# Shaping a minibinder against NusG, swap by swap

The target is the transcription termination/antitermination protein NusG from Mycoplasmatota.

Target sequence: MEQIKWYMISTIRGKEDQVLESLNNRIQAENLLSDFDLDANNGSAFKIFKKPTLSQKEFQKKNEGLEYKVKYVNLYPGYIFAKMHMSDKAWFLIRNTQYVTGLIGSSGKGAKPTPLSNLEIKKMFRQEQEFQRAFDAGENVFGYCVGDVVEIINGIYSGKDGEILSINSKENTVTLKSEGYGKLIEIIVEMENIRKID

Starting binder sequence: SPPGAPARKLLTRFAFSVALDSVDNGRLARQMRSLLRRINHLDEDDVEGLRRLIEEFIRIVYRHLSRGEAESFAAQLREAMRES

Every structure and binding outcome described here is predicted by computer, not measured.

## 1. Arg27Pro

Problem: Arg27, in the binder's second helix, rests against target Val146 and forms a salt bridge with Glu163. What happens if it becomes proline?

Solution: The swap is predicted to weaken binding, so the starting design remains the parent sequence. Pro27 makes no steady target contact, and nearby binder residues Asp24 and Asn25 lose packing. Losing arginine's reach and positive charge is the likely cause.

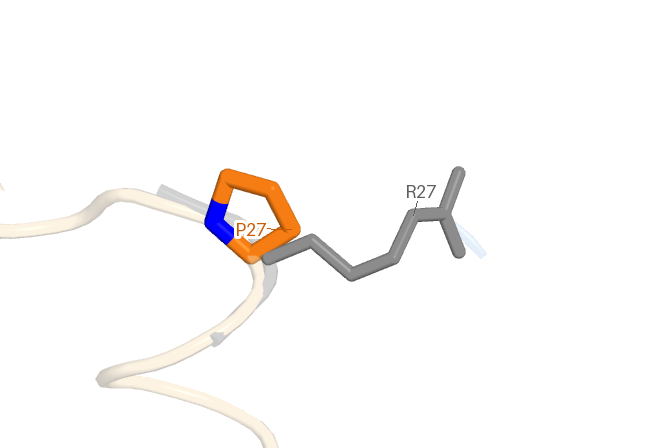
Arg27Pro, with the old binder laid onto the new pose, the old side chain gray and the new one orange; target residues, blue in other close-ups, are too distant to draw. Dashes in these pictures mark polar contacts in a single prediction; a bond that most other predictions lack is treated as absent in the text.

## 2. Asp24Gln and Asn40His

Problem: The binder's loop residue Asp24 hydrogen-bonds to target Gln127 and touches Phe131. Its second-helix Asn40 bonds to the backbone of target Thr11 and touches Tyr79. How do glutamine and histidine compare?

Solution: The pair is predicted to be harmless but no better, and is not kept. Gln24 bonds to the target's Gln127 backbone and adds Glu130, while His40 retains the Thr11 bond and adds target Ile12, Arg13 and Gly78. Touching more residues brings no evident gain.

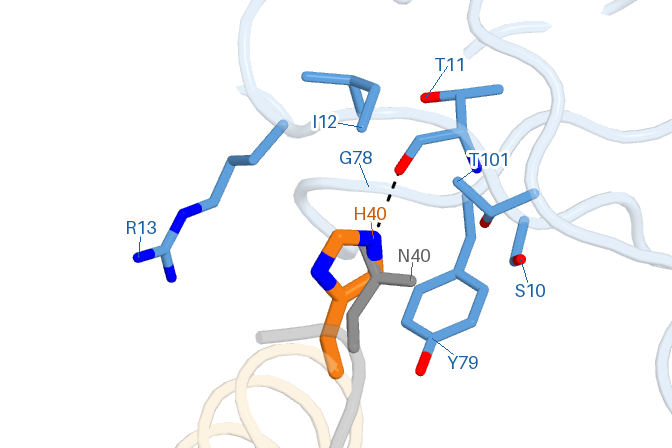
Asn40His beside target Thr11, Ile12, Arg13, Gly78 and Tyr79.

## 3. Arg27His

Problem: Can histidine stand in for binder Arg27 against target Val146 and Glu163?

Solution: This variant scores far below the parent sequence and cannot be placed reliably on the target. Histidine is shorter and mostly neutral, so, like proline, it probably cannot replace the salt bridge.

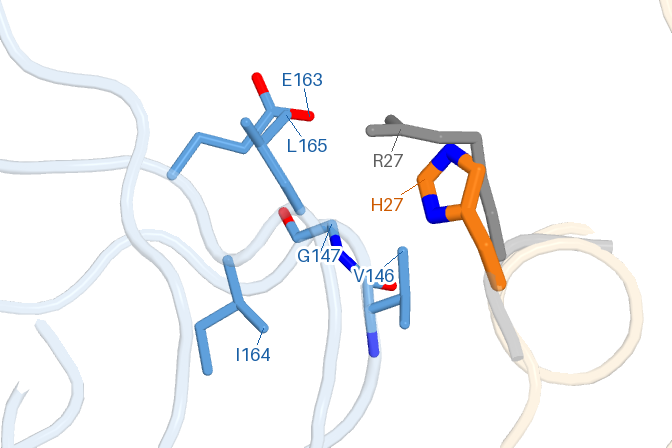
Arg27His laid onto the parent's pose, near target Val146 and Glu163.

## 4. Arg30Val and Asn40Asp

Problem: In the binder's second helix, Arg30 lies against target Gly147 and pairs with Asp148, while Asn40 meets target Thr11 and Tyr79. What do valine and aspartate do here?

Solution: Together they are expected to reduce affinity. No trustworthy binding arrangement emerges, and either swap could be responsible: valine cannot form a salt bridge, and aspartate lacks asparagine's side-chain hydrogen-bond donor.

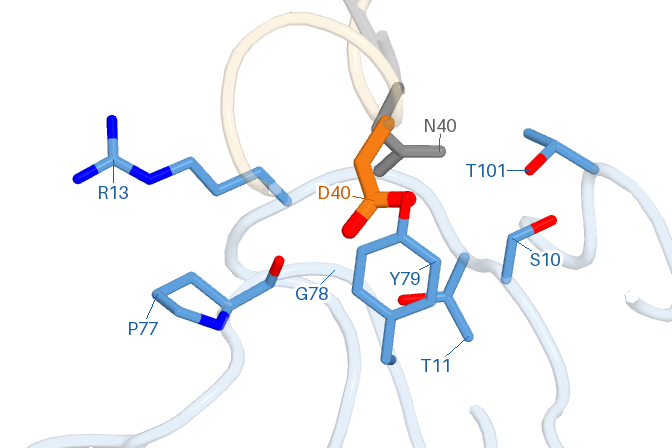
Asn40Asp laid onto the parent's pose, near target Thr11, Arg13 and Tyr79.

## 5. Leu20Asn

Problem: Leu20, in the binder's first helix, nestles against target Glu120, Lys123 and Met124. Does polar asparagine suit this spot?

Solution: Binding is predicted to weaken sharply, and the binder's placement becomes uncertain. Leucine probably covers Met124 and the carbon stretches of its charged neighbours in a way a similarly sized amide cannot.

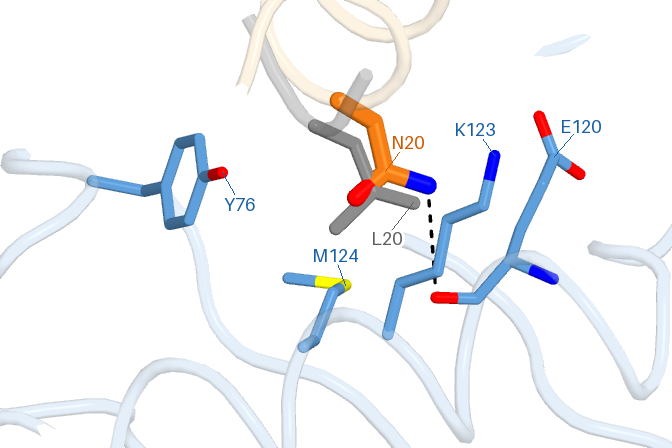
Leu20Asn with target Tyr76, Glu120, Lys123 and Met124.

## 6. Leu20Phe and Asn40Tyr

Problem: What if aromatic rings replace binder Leu20, beside target Met124, and binder Asn40, beside target Thr11 and Tyr79?

Solution: The combination is predicted to be very harmful, leaving no dependable pose to inspect. Phenylalanine is hydrophobic but may be the wrong shape, and tyrosine may forfeit the backbone hydrogen bond. Their effects cannot be separated.

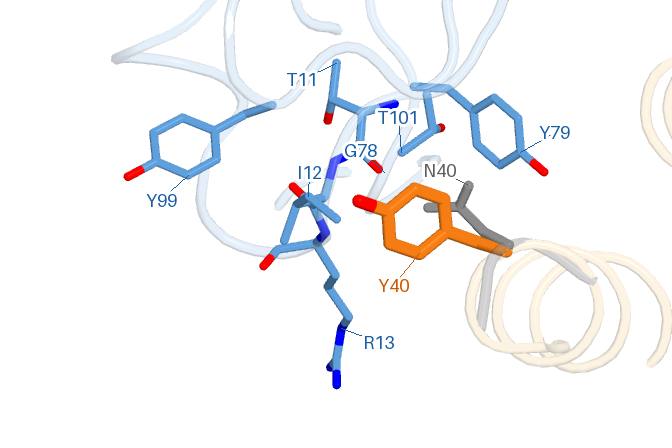
Asn40Tyr laid onto the parent's pose, near target Thr11, Tyr79, Tyr99 and Thr101.

## 7. Lys9Asp

Problem: Lys9, in the binder's first helix, leans on target Ser106. What does a short, oppositely charged aspartate do?

Solution: The swap is expected to enhance affinity and joins the parent sequence. Asp9 hydrogen-bonds to the backbone of target Gly105 and sits against Gly105 and Ser107. A carboxylate suits a loop's exposed backbone NH groups, which seems to outweigh packing lost at target Leu116 and Phe131.

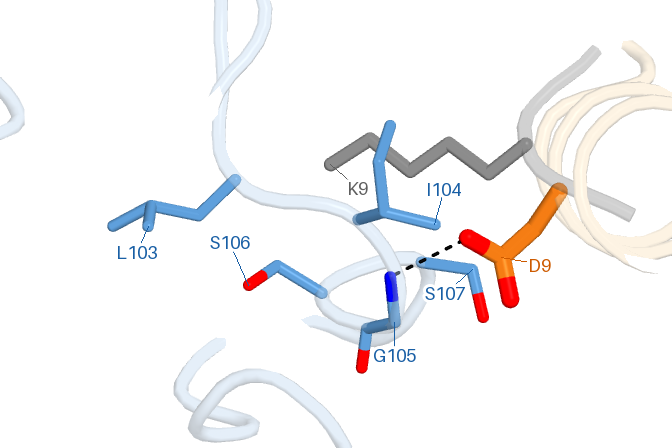
Lys9Asp beside target Gly105, Ser106 and Ser107.

## 8. Asp21Leu and Asn40Asp

Problem: The binder's first-helix Asp21 forms a salt bridge with target Lys123, and its Asn40 now hydrogen-bonds to target Thr11, Gly78 and Thr101. How do leucine and aspartate fare?

Solution: The variant scores below the parent sequence. The binder shifts, with Leu21 touching target Leu119 and Glu120, and Asp40 pairing with target Arg13. These new contacts apparently do not repay the polar ones given up.

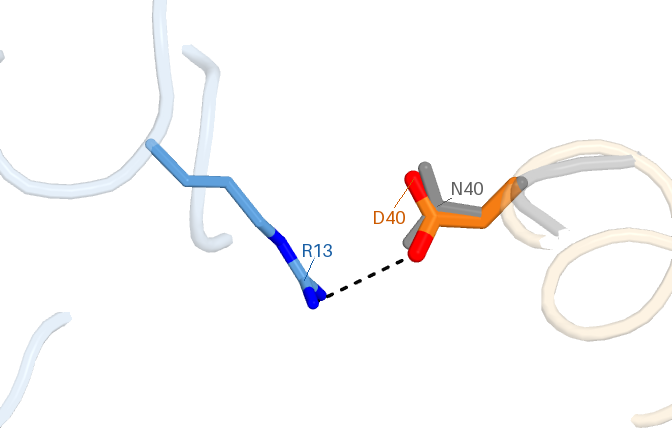
Asn40Asp and target Arg13, with the old binder laid onto the new pose.

## 9. Asp43Pro and Glu44Pro

Problem: Binder Asp43 and Glu44 lie in the loop after the second helix, without steady target contacts. Does making both proline matter?

Solution: The pair is predicted to be helpful, and both swaps carry forward. Neither proline engages the target, though binder Asp24 gains a hydrogen bond to target Gln127 and binder Arg30 reaches target Cys145. Proline may stiffen the loop, but the contacts alone do not establish why this helps.

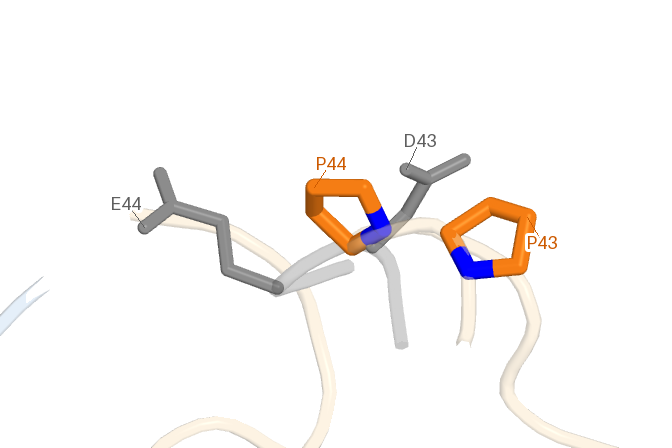
Asp43Pro and Glu44Pro, with no target residue near enough to draw.

## 10. Ala19Phe

Problem: Ala19, in the binder's first helix, only grazes target Tyr76 and Gln127. What does a large phenylalanine do there?

Solution: It is expected to reduce affinity greatly. The ring makes no closer contact, and the binder shifts. Its Asp24 loses the bond to target Gln127, and its Asn25 lets go of target Cys145 and Val146. The bulk probably displaces this binder loop.

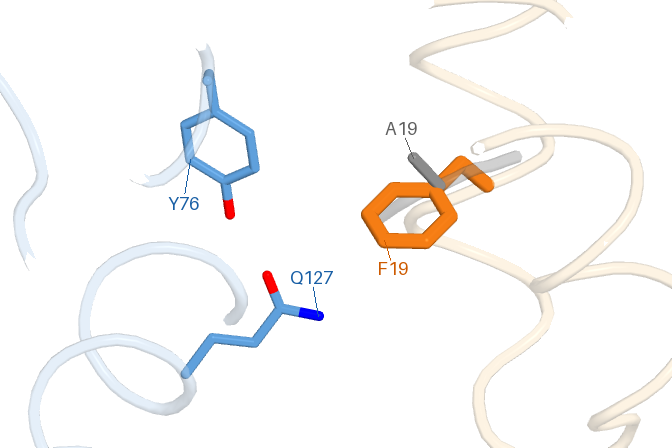
Ala19Phe with target Tyr76 and Gln127.

## 11. Ala19Leu and Arg27Pro

Problem: What if leucine replaces binder Ala19, near target Tyr76 and Gln127, while proline replaces binder Arg27, the partner of target Val146 and Glu163?

Solution: The result scores far below the parent sequence. Neither new residue holds a target contact, and the binder loop loses the same interactions as with Phe19. That echo suggests bulk at 19 is again a problem, although Arg27Pro is also predicted to be harmful alone.

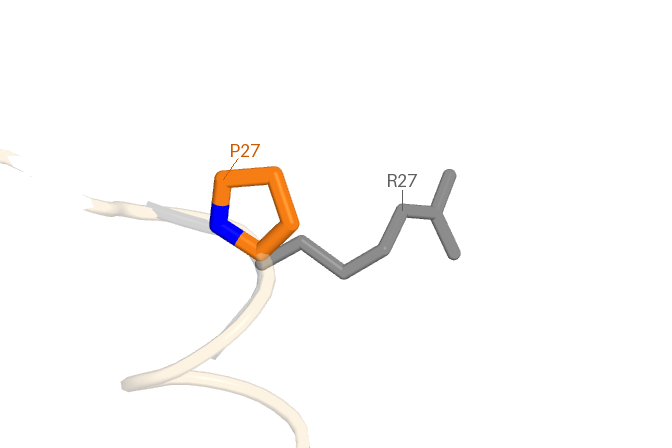
Arg27Pro, with the old binder laid onto the new pose and no target residue within drawing range.

## 12. Asp9Val and Asn25Leu

Problem: Binder Asp9 now bonds to the backbone of target Gly105 and Ser106. Binder Asn25 touches target Phe131 and Cys145 and bonds backbone to backbone with Val146. Can valine and leucine take over?

Solution: These swaps are predicted to weaken binding severely. Val9 touches target Gly105 and Ser107 without hydrogen bonding, and Leu25 has no lasting contact. Losing polar anchors at separate sites is a plausible explanation.

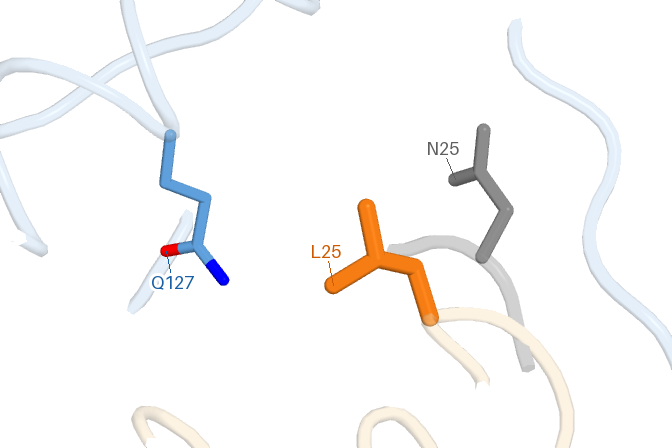
Asn25Leu and target Gln127, with the old binder laid onto the new pose.

## 13. Asp24Asn and Arg37Glu

Problem: Binder Asp24 meets target Gln127 and Phe131, while Arg37, in the binder's second helix, rests on target Pro77. What follows from neutralising the first and reversing the second's charge?

Solution: The pair is predicted to be harmful. Glu37 gains a salt bridge with target Arg13, but Asn24 disengages, and binder Arg30 loses its contact with target Cys145 and its bridge to Asp148. The losses appear to dominate.

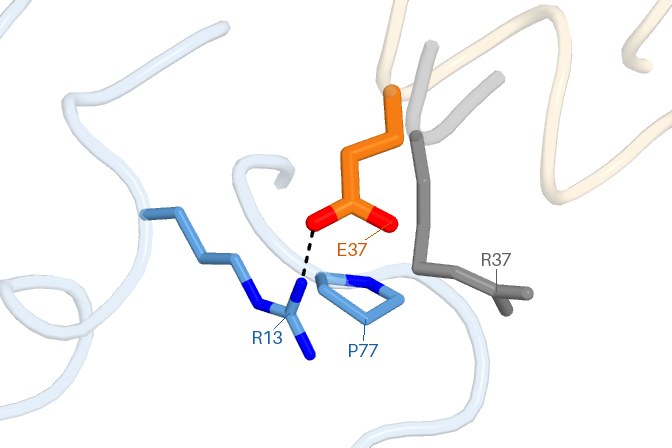
Arg37Glu with target Arg13 and Pro77.

## 14. Asn25Tyr and Arg37Val

Problem: Binder Asn25 contacts target Phe131, Cys145 and Val146, and binder Arg37 contacts target Pro77. How do tyrosine and valine compare?

Solution: Together they are predicted to strengthen binding, and both enter the parent sequence. Tyr25 preserves asparagine's contacts, including the backbone bond, and extends to target Asn140 and Gly143. Val37 sits against target Arg13 and Pro77, while binder Asp9 gains hydrogen bonds to target Ser107. The broader ring may help, as may removing a positive charge near target Arg13, but neither swap is tested alone.

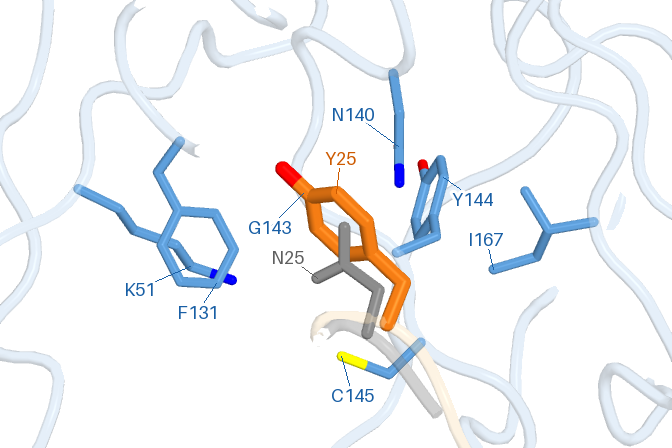
Asn25Tyr among target Phe131, Asn140, Gly143 and Cys145.

## 15. Thr12Met and Leu20Tyr

Problem: On the binder's first helix, Thr12 fits against target Tyr79 and Ile104, and Leu20 against target Glu120 and Met124. What do the larger methionine and tyrosine bring?

Solution: They are expected to reduce affinity substantially. The binder moves: Met12 retains only target Ile104, Tyr20 meets target Tyr76 instead of leucine's partners, and Asp9 loses its bonds to target Gly105 and Ser106. This helix face probably has little room to spare.

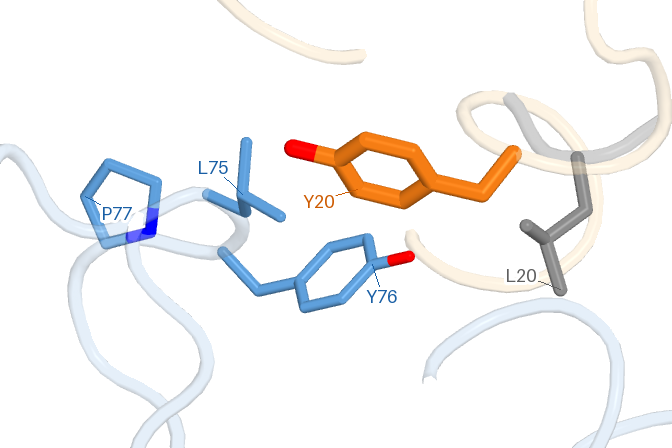
Leu20Tyr near target Leu75, Tyr76 and Pro77, with the old binder laid onto the new pose.

## 16. Thr12Phe

Problem: What happens when binder Thr12, against target Tyr79 and Ile104, becomes phenylalanine with no other swap?

Solution: The variant scores far below the parent sequence. Phe12 keeps those partners and adds target Met8, yet binder Asp9 loses its bonds to the backbone of target Ser106 and Ser107. As in the Met12 variant, extra bulk may push Asp9 out of position.

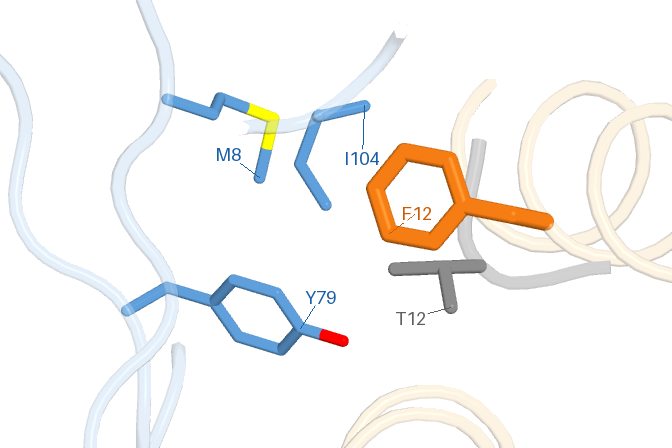
Thr12Phe with target Met8, Tyr79 and Ile104.

## What this target wants from a binder

The best design combines Lys9Asp, Asn25Tyr, Arg37Val, Asp43Pro and Glu44Pro. It scores far above the start, with a confidently predicted interface.

Final binder sequence: SPPGAPARDLLTRFAFSVALDSVDYGRLARQMRSLLVRINHLPPDDVEGLRRLIEEFIRIVYRHLSRGEAESFAAQLREAMRES

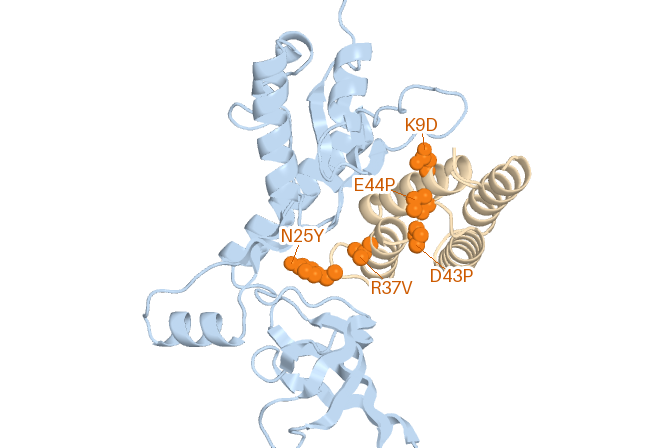
The whole final complex, with the target pale blue, the binder pale orange and side chains that differ from the start as orange spheres.

On the binder's first helix, the predictions favor aspartate at 9 for the target's Gly105–Ser107 backbone, small residues at 12 and 19, and leucine at 20. Binder Phe16, never varied, lies among target Met8, Tyr76, Phe81, Leu116 and Met124, while binder Asp21 pairs with target Lys123.

Further along the binder, they favor keeping Asp24, arginines at 27 and 30 facing target Glu163 and Asp148, and a compact hydrogen-bond donor, asparagine or histidine, at 40. Tyrosine at 25 with valine at 37 is favored as a pair, as are prolines at 43 and 44 outside the interface.

The predictions argue against bulk at 12 and 19, polar or aromatic replacements at 20, and giving up Arg27. Both variants with aspartate at 40 also score lower, though each carries another swap. Throughout, a new contact rarely appears to pay when it costs existing backbone hydrogen bonds or salt bridges.